A lysine on a loop just beyond a helix marked the binding site on the target, a bacterial flavin reductase family protein. The binder was a 118-residue nanobody. All structures and affinities reported here were computational predictions, and none was measured in an experiment.

Target sequence: MQASRYLKQADSLMERIKTGAFLTAKAASAVNTMTIGWATIGYIWQKPVFMVAVRDSRHTFALLEKTDNFTVSIPAGDEYNKAIAYCGTKSGRDFDKFKQCNLQQKKAKCVESPIIDIPGVHYECKIIYKSAMDNAFLDPALEKLYPNKDYHTLYFGEIVACYEIT

Starting nanobody: QVKLEESGGGLVQAGGSLRLSCAASGSTSSINAMGWFRQAPGKEREFVADIFFEGGDTYYADSVKGRFTIYRDNYKNTVYLQMNSLKPEDTAVYYCNAYVLRLSNKYWGQGTQVTVSS

Structure prediction before any mutation:
């Protein structure tokens, strides 16, 4: 269990996530992954927290509303750029992203949602708080990031495992 | 930050052809993929085709494979959808989209109507 070391690589990982990472969730028998590029890592409620932002238009949003956990898989290198682009553009509603991208699921250590079996850093998270964005509180200068009015819901995940696969 | 302008829609008889165009402007250097969705009256919006800028990979819905071709103008941020052997069931509003990972966003055009008469 390495959750207490959640900040060890945080500076490089937060830069790396800008080029894309996989957010994966399981609800009942359904598993989906999507690409994220916006997240924070920090400390709140006396817990290490990984916060992810998910637009309410994404298929994974529906799964996250039905489960209490998720994983984040941050690739070590650029070998997964095509999968990152594919999982950012395609809906798991309409496509089997795992098959199309040749991505393998791996059982997580602490949560029901699997990780993506790739070299990189993996966070396993238990959802402890969520907040749908209210655009009344959004800086008007940022409204251009929401041309379709599909605002994010912010999911705050307690980090219950953090580890690297080589 | 990305604006999409579709053109090329219209009325065509079954068996005919149309070419749709989608021109991207604004912060276009970060576009990862562009493509087309369509929505017929009373139906959900459905995927038609897209092209990924890295590597040039293309994907098609089964209902349009062999009839539609998506391609990109390498000198412009414009993608085209060549639609051949059109059928009445291809009648829909066609929406261009663009995906930009760095902005965590999909951008949509206003849509262009395609009507295929029998």

Both chains were numbered sequentially, without an antibody numbering scheme. In the starting model, that lysine, Lys90, formed a salt bridge with binder Asp50. CDR2 lay along the target helix carrying Lys82, Ala85 and Tyr86, while CDR3 reached target Trp38, Arg55 and Pro147. Each nanobody mutant was built on and compared with the reference, the best design up to that point.

The replacement p.Gly55Asp altered a CDR2 glycine with no steady target contact. Predicted affinity rose, and the mutant became the reference. The pose shifted and Asp55 formed a salt bridge with target Lys82, so the gain probably came from placing more negative charge beside this lysine.

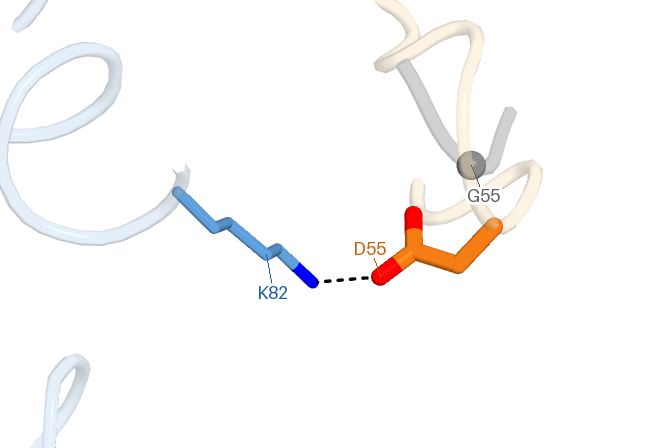
The p.Gly55Asp site with target Lys82, showing the old residue in gray, the new in orange and the target in blue. Dashes in these pictures mark polar contacts in a single prediction; the text goes by what most predictions agree on, which may be fewer bonds.

In CDR2, p.Phe52Leu replaced a ring that rested on target Lys82, Ala85 and Tyr86. The result was a fall in predicted affinity. In a shifted pose, Leu52 reached only Tyr86, suggesting that the smaller side chain covered the helix less well.

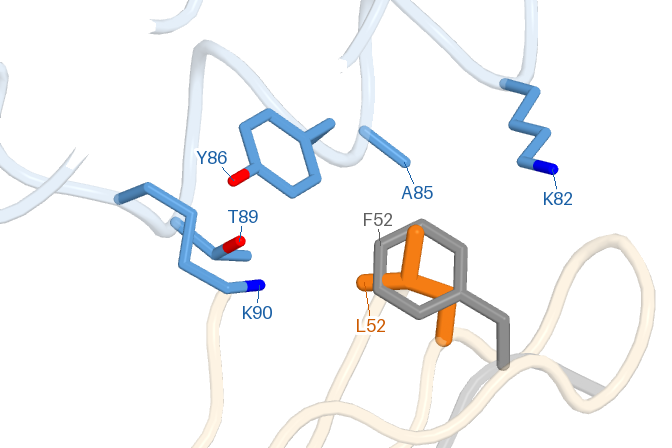
Replacement p.Phe52Leu with target Lys82, Ala85 and Tyr86.

The p.Asp50Glu mutant lengthened the CDR2 acid paired with target Lys90. Predicted affinity fell sharply, and no reliable binding mode emerged. Because the charge was preserved, the salt bridge may have depended on the shorter reach of aspartate.

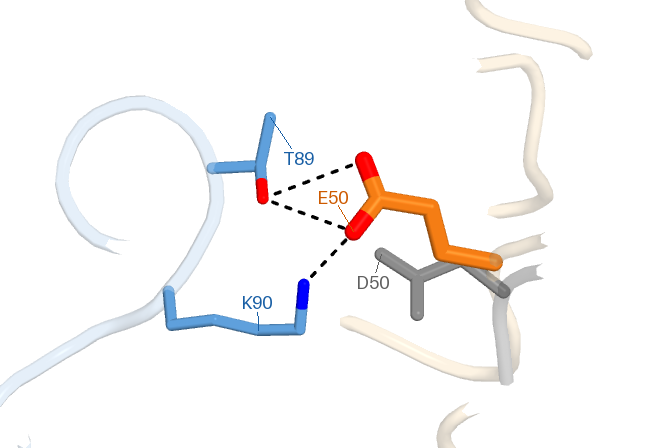
Replacement p.Asp50Glu with target Thr89 and Lys90.

Two CDR3 leucines were changed by p.Leu101Tyr and p.Leu103Ile. Leu101 had lain against target Thr19, Asn81, Ile84 and Ala85, whereas Leu103 only grazed Lys18 and Trp38. A large fall in predicted affinity followed, with no dependable pose. Crowding by the tyrosine was plausible, although neither replacement was tested alone.

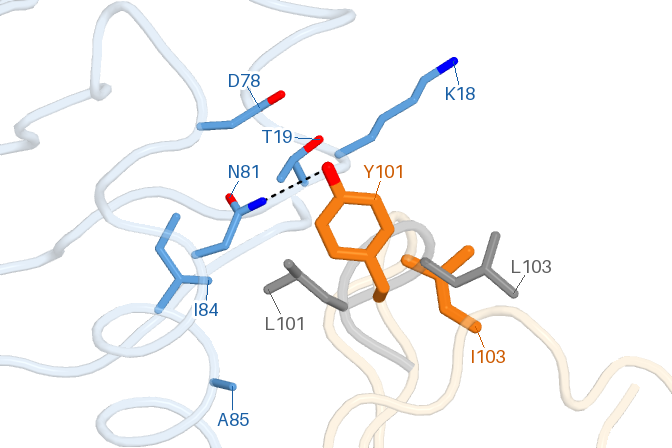
Replacements p.Leu101Tyr and p.Leu103Ile with target Lys18, Thr19, Asn81, Ile84 and Ala85.

With p.Tyr99Leu, CDR3 exchanged the ring that covered target Ala85, Gly88 and Thr89. Predicted affinity fell steeply, and the nanobody could not be placed with confidence. These small target residues probably offered a shallow surface better matched by a flat ring than by a branched chain.

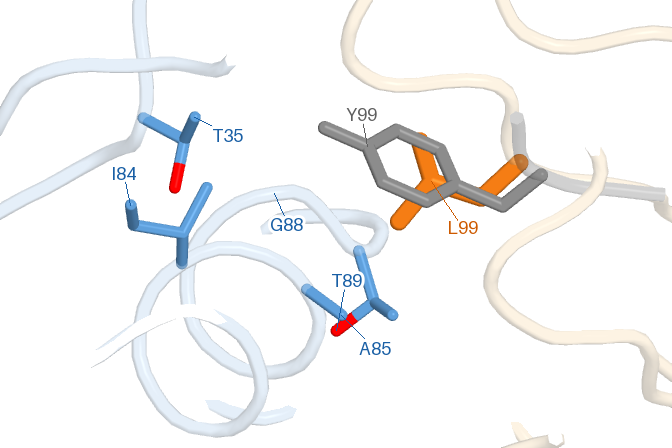
Replacement p.Tyr99Leu with target Ala85, Gly88 and Thr89.

Another mutant combined p.Phe52Met, at the ring on target Lys82, Ala85 and Tyr86, with p.Arg102Lys, at a CDR3 residue that brushed Lys18 and Thr19. Its predicted affinity fell. Met52 retained only Ala85, and Lys102 made a backbone hydrogen bond to target Trp38. The reduced helix coverage echoed the leucine result, though the lysine may also have contributed.

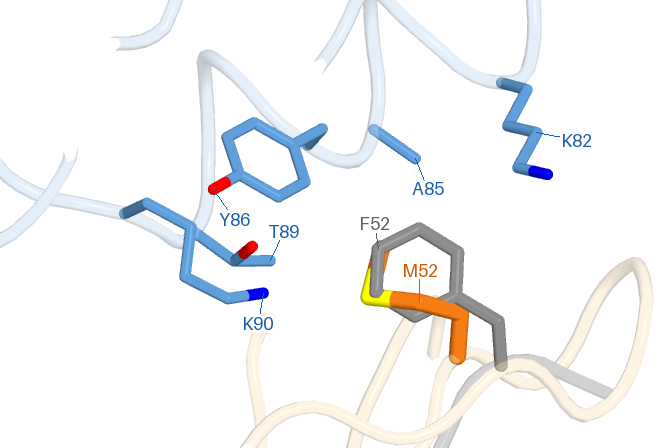
Replacement p.Phe52Met with target Lys82, Ala85 and Tyr86.

The replacements p.Asp50Ile, p.Asp55Ser and p.Leu103Gly removed the acids paired with target Lys90 and Lys82, along with a leucine that skimmed Lys18 and Trp38. Predicted affinity fell heavily, leaving no credible pose. Loss of the salt bridges was the likeliest cause, but the effects could not be separated.

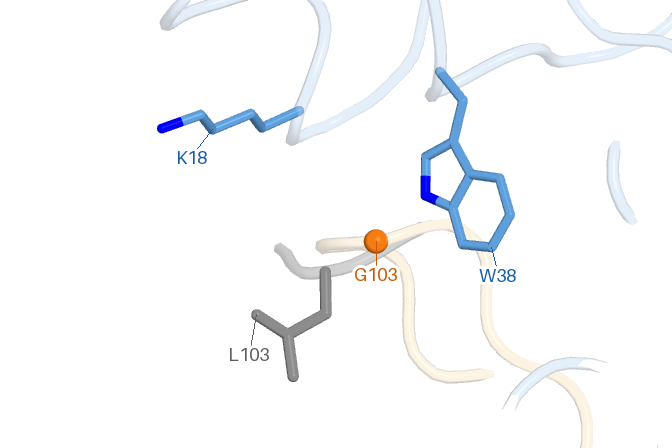
Replacement p.Leu103Gly with target Lys18 and Trp38.

Next, p.Phe53Ala in CDR2 was combined with p.Ser104Asp and p.Lys106Arg in CDR3. Phe53 had no stable contact, Ser104 hydrogen-bonded to the backbone of target Lys18 and Thr19, and Lys106 lay at the fringe of Gly88 and Thr89. Predicted affinity rose, making this mutant the reference. In the shifted pose, Asp104 formed salt bridges with target Arg55 and Arg58 and a backbone hydrogen bond to Arg55. Arg106 hydrogen-bonded to the backbone of target Thr89 and through its own backbone to Asn148, while Ala53 made no lasting contact. Charge pairing offered an explanation, but this comparison did not isolate it.

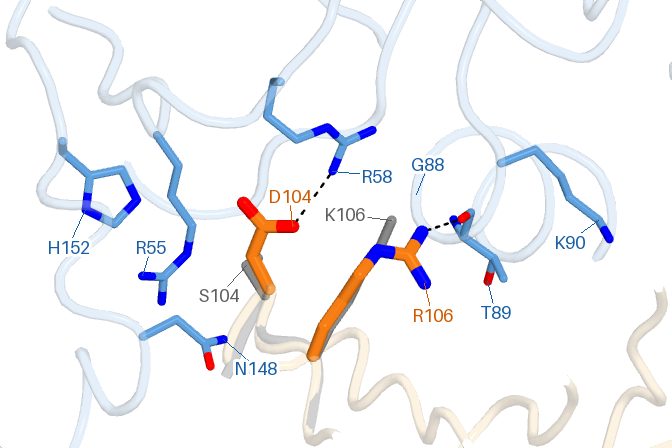
Replacements p.Ser104Asp and p.Lys106Arg, with the old binder laid onto the new pose, near target Arg55, Arg58, Thr89 and Asn148.

The combination of p.Asp50Gly, p.Tyr99Val and p.Tyr107His altered the partner of target Lys90, the ring on Gly88 and Thr89, and a CDR3 ring on Pro147. Tyr99 had also hydrogen-bonded to the Gly88 backbone. Predicted affinity fell far below the reference, and no pose was trustworthy. Given the earlier single mutants, losing either Asp50 or Tyr99 might have sufficed.

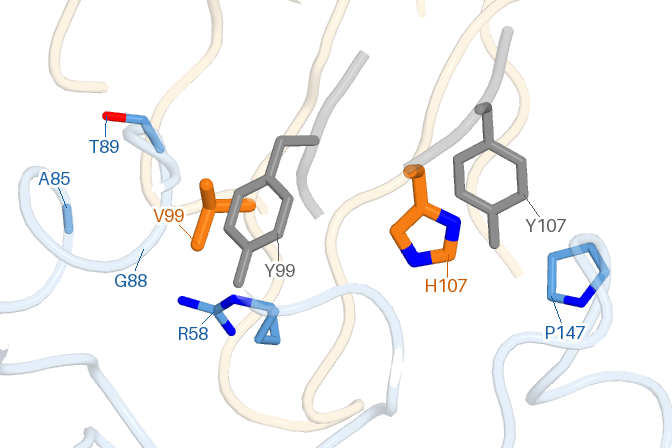
Replacements p.Tyr99Val and p.Tyr107His with target Gly88, Thr89 and Pro147.

In the mutant carrying p.Leu101Phe, p.Asp104Gly and p.Tyr107His, the original residues had contacted target Thr35 and Ala85, Arg55 and Arg58, and Pro147, respectively. The fall in predicted affinity was large, and the complex could not be modelled confidently. Added bulk at 101, lost charge at 104 or the smaller ring at 107 could each have contributed.

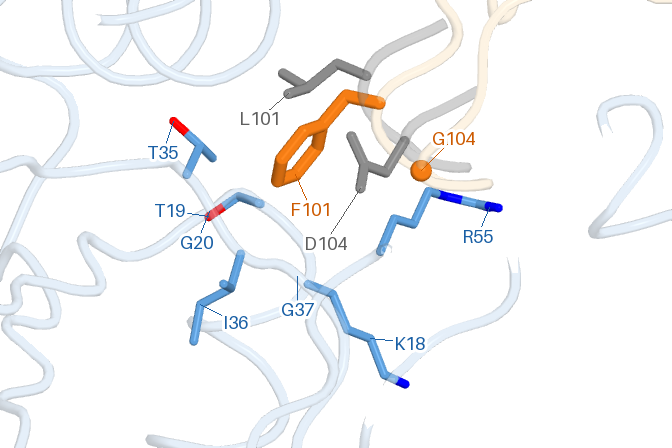
Replacements p.Leu101Phe and p.Asp104Gly with target Thr19, Thr35, Gly37 and Arg55.

The replacements p.Leu101Met, p.Arg106Pro and p.Tyr107Asp changed the leucine on target Thr35 and Ala85, the arginine bonded to Thr89 and Asn148, and the tyrosine on Pro147. Predicted affinity fell markedly. Met101 settled against target Thr19, Gly20 and Thr35, but Pro106 and Asp107 held no steady contacts. Proline lacks a backbone amide hydrogen and restricts the chain, which may have helped detach this end of CDR3.

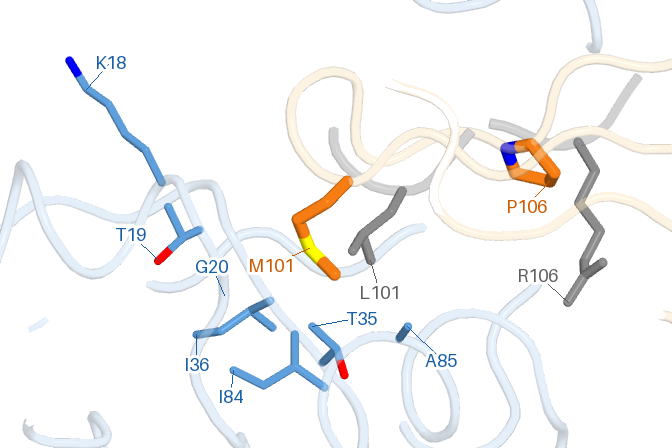
Replacements p.Leu101Met and p.Arg106Pro with target Thr19, Gly20, Thr35 and Ala85.

On its own, p.Asp104Ser restored the starting residue in place of the acid paired with target Arg55 and Arg58. Predicted affinity fell. Ser104 kept the backbone hydrogen bond to Arg55 but lost the salt bridges, and binder Asn105 lost its hydrogen bonds to target Arg55 and Leu145. This supported a contribution from Asp104 to the earlier gain.

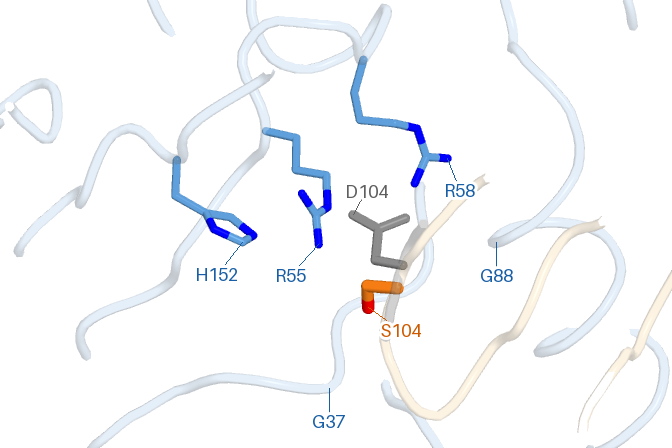
Replacement p.Asp104Ser with target Arg55, Arg58 and His152.

The pair p.Phe52Leu and p.Asp104Glu changed the ring now on target Ala85, Tyr86, Thr89 and Lys90, and the acid bridging Arg55 and Arg58. A steep fall in predicted affinity resulted. Leu52 touched only Ala85. Glu104 hydrogen-bonded to target His152 and the backbone of Gly37 and Trp38 but formed no salt bridge. The longer acid may have compounded the cost already seen for Leu52.

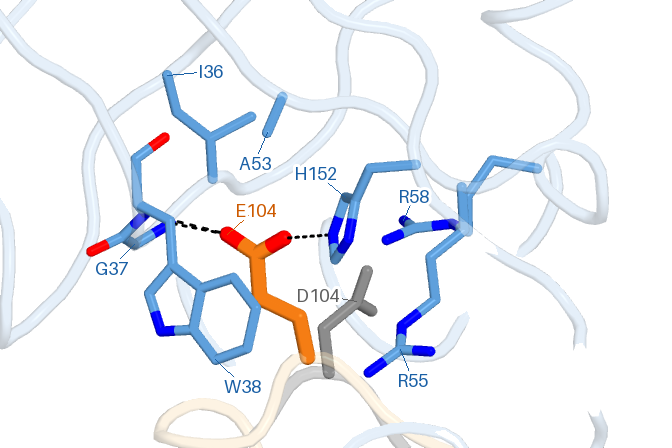
Replacement p.Asp104Glu with target Gly37, Trp38, Arg55, Arg58 and His152.

Together, p.Asp55Ile, p.Tyr99Arg and p.Asp104Glu altered the partners of target Lys82, of Gly88 and Thr89, and of Arg55 and Arg58. Predicted affinity fell sharply, and no convincing pose remained. Removing an acid and adding an arginine probably suited this basic site poorly, as did losing the Tyr99 ring.

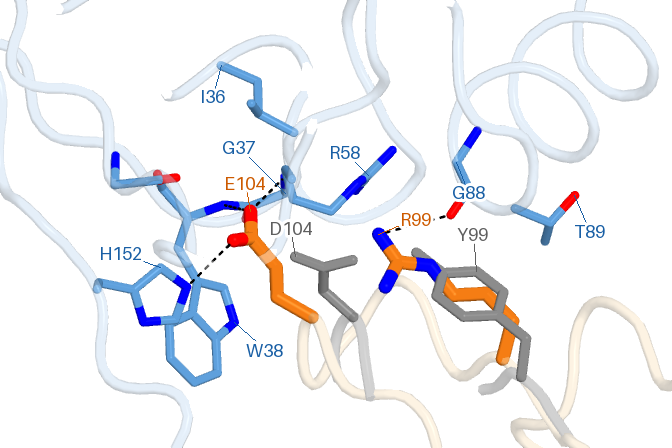
Replacements p.Asp104Glu and p.Tyr99Arg with target Trp38, Arg58, Gly88 and Thr89.

The replacements p.Ala33Thr, p.Phe52Gln and p.Asn105Trp spanned all three CDRs. Ala33 had grazed target Thr89, Phe52 had covered Ala85, Tyr86, Thr89 and Lys90, and Asn105 had hydrogen-bonded to Arg55 and Leu145 while resting on Pro147. Predicted affinity fell greatly, with no reliable placement. Loss of the Phe52 ring and the bulk of tryptophan were both possible causes.

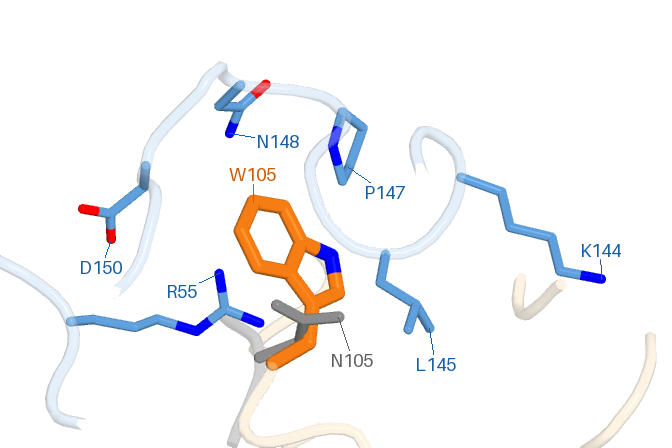
Replacement p.Asn105Trp with target Arg55, Leu145 and Pro147.

In CDR1, p.Ser30Asp changed a serine with no persistent target contact. Predicted affinity was essentially unchanged, and the reference was retained. Asp30 also found no partner, suggesting that negative charge helped only within reach of the target.

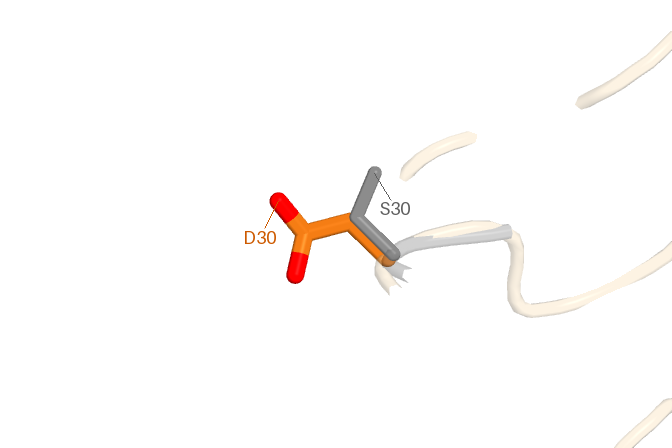
Replacement p.Ser30Asp, with no target residue close enough to be drawn.

The mutant with p.Ala33Leu and p.Leu103Asp changed the alanine at the edge of target Thr89 and a leucine whose backbone now hydrogen-bonded to target Arg55. Predicted affinity rose, and both replacements were kept. The pose shifted, with Leu33 lying on target Ala85, Tyr86 and Thr89 as binder Phe52 moved toward Asn81. Asp103 preserved the backbone bond and touched target Leu145. Fuller coverage of the helix may have helped, but neither replacement could be credited alone.

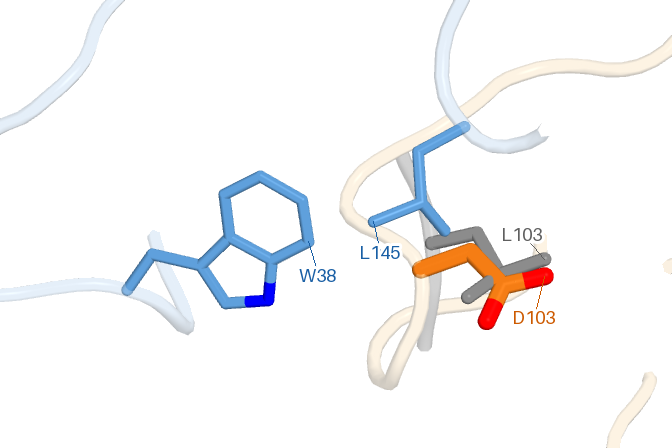
Replacement p.Leu103Asp with target Trp38 and Leu145.

This mutant was the best design overall, with predicted affinity far above the start and a moderately confident interface. It carried p.Ala33Leu, p.Phe53Ala, p.Gly55Asp, p.Leu103Asp, p.Ser104Asp and p.Lys106Arg.

Final nanobody: QVKLEESGGGLVQAGGSLRLSCAASGSTSSINLMGWFRQAPGKEREFVADIFAEDGDTYYADSVKGRFTIYRDNYKNTVYLQMNSLKPEDTAVYYCNAYVLRDDNRYWGQGTQVTVSS

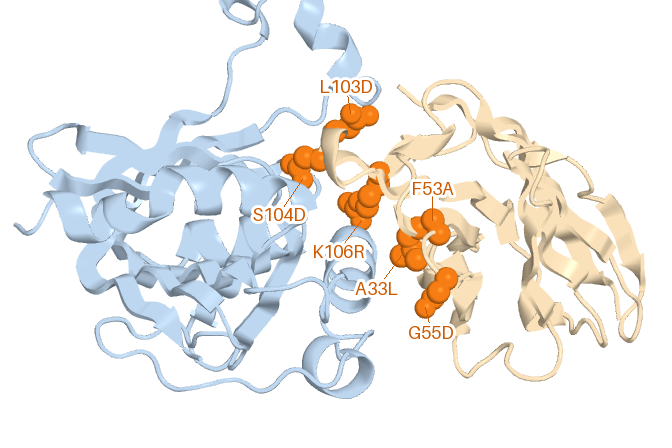
The final complex, with the target in pale blue, the binder in pale orange and side chains differing from the start as orange spheres.

Overall, the predictions favored short acids facing the target's basic residues: binder Asp50 at Lys90, and binder Asp55 beside Asp57 at Lys82. They also favored binder Asp104 near target Arg55, although in the final pose it contacted Trp38 and hydrogen-bonded to His152 and Arg55 without its earlier salt bridges. The target surface from Ala85 to Thr89 was best served by aromatic rings at binder positions 52 and 99, joined in the best design by Leu33. Leucine at 101 and arginine at 106 were supported only by combined mutants, and Arg106 lay close to the like-charged target Arg58. The predictions argued against lengthening or removing the interface aspartates, replacing Phe52 or Tyr99 with non-aromatic residues and, less certainly, placing a ring at 101 or proline at 106.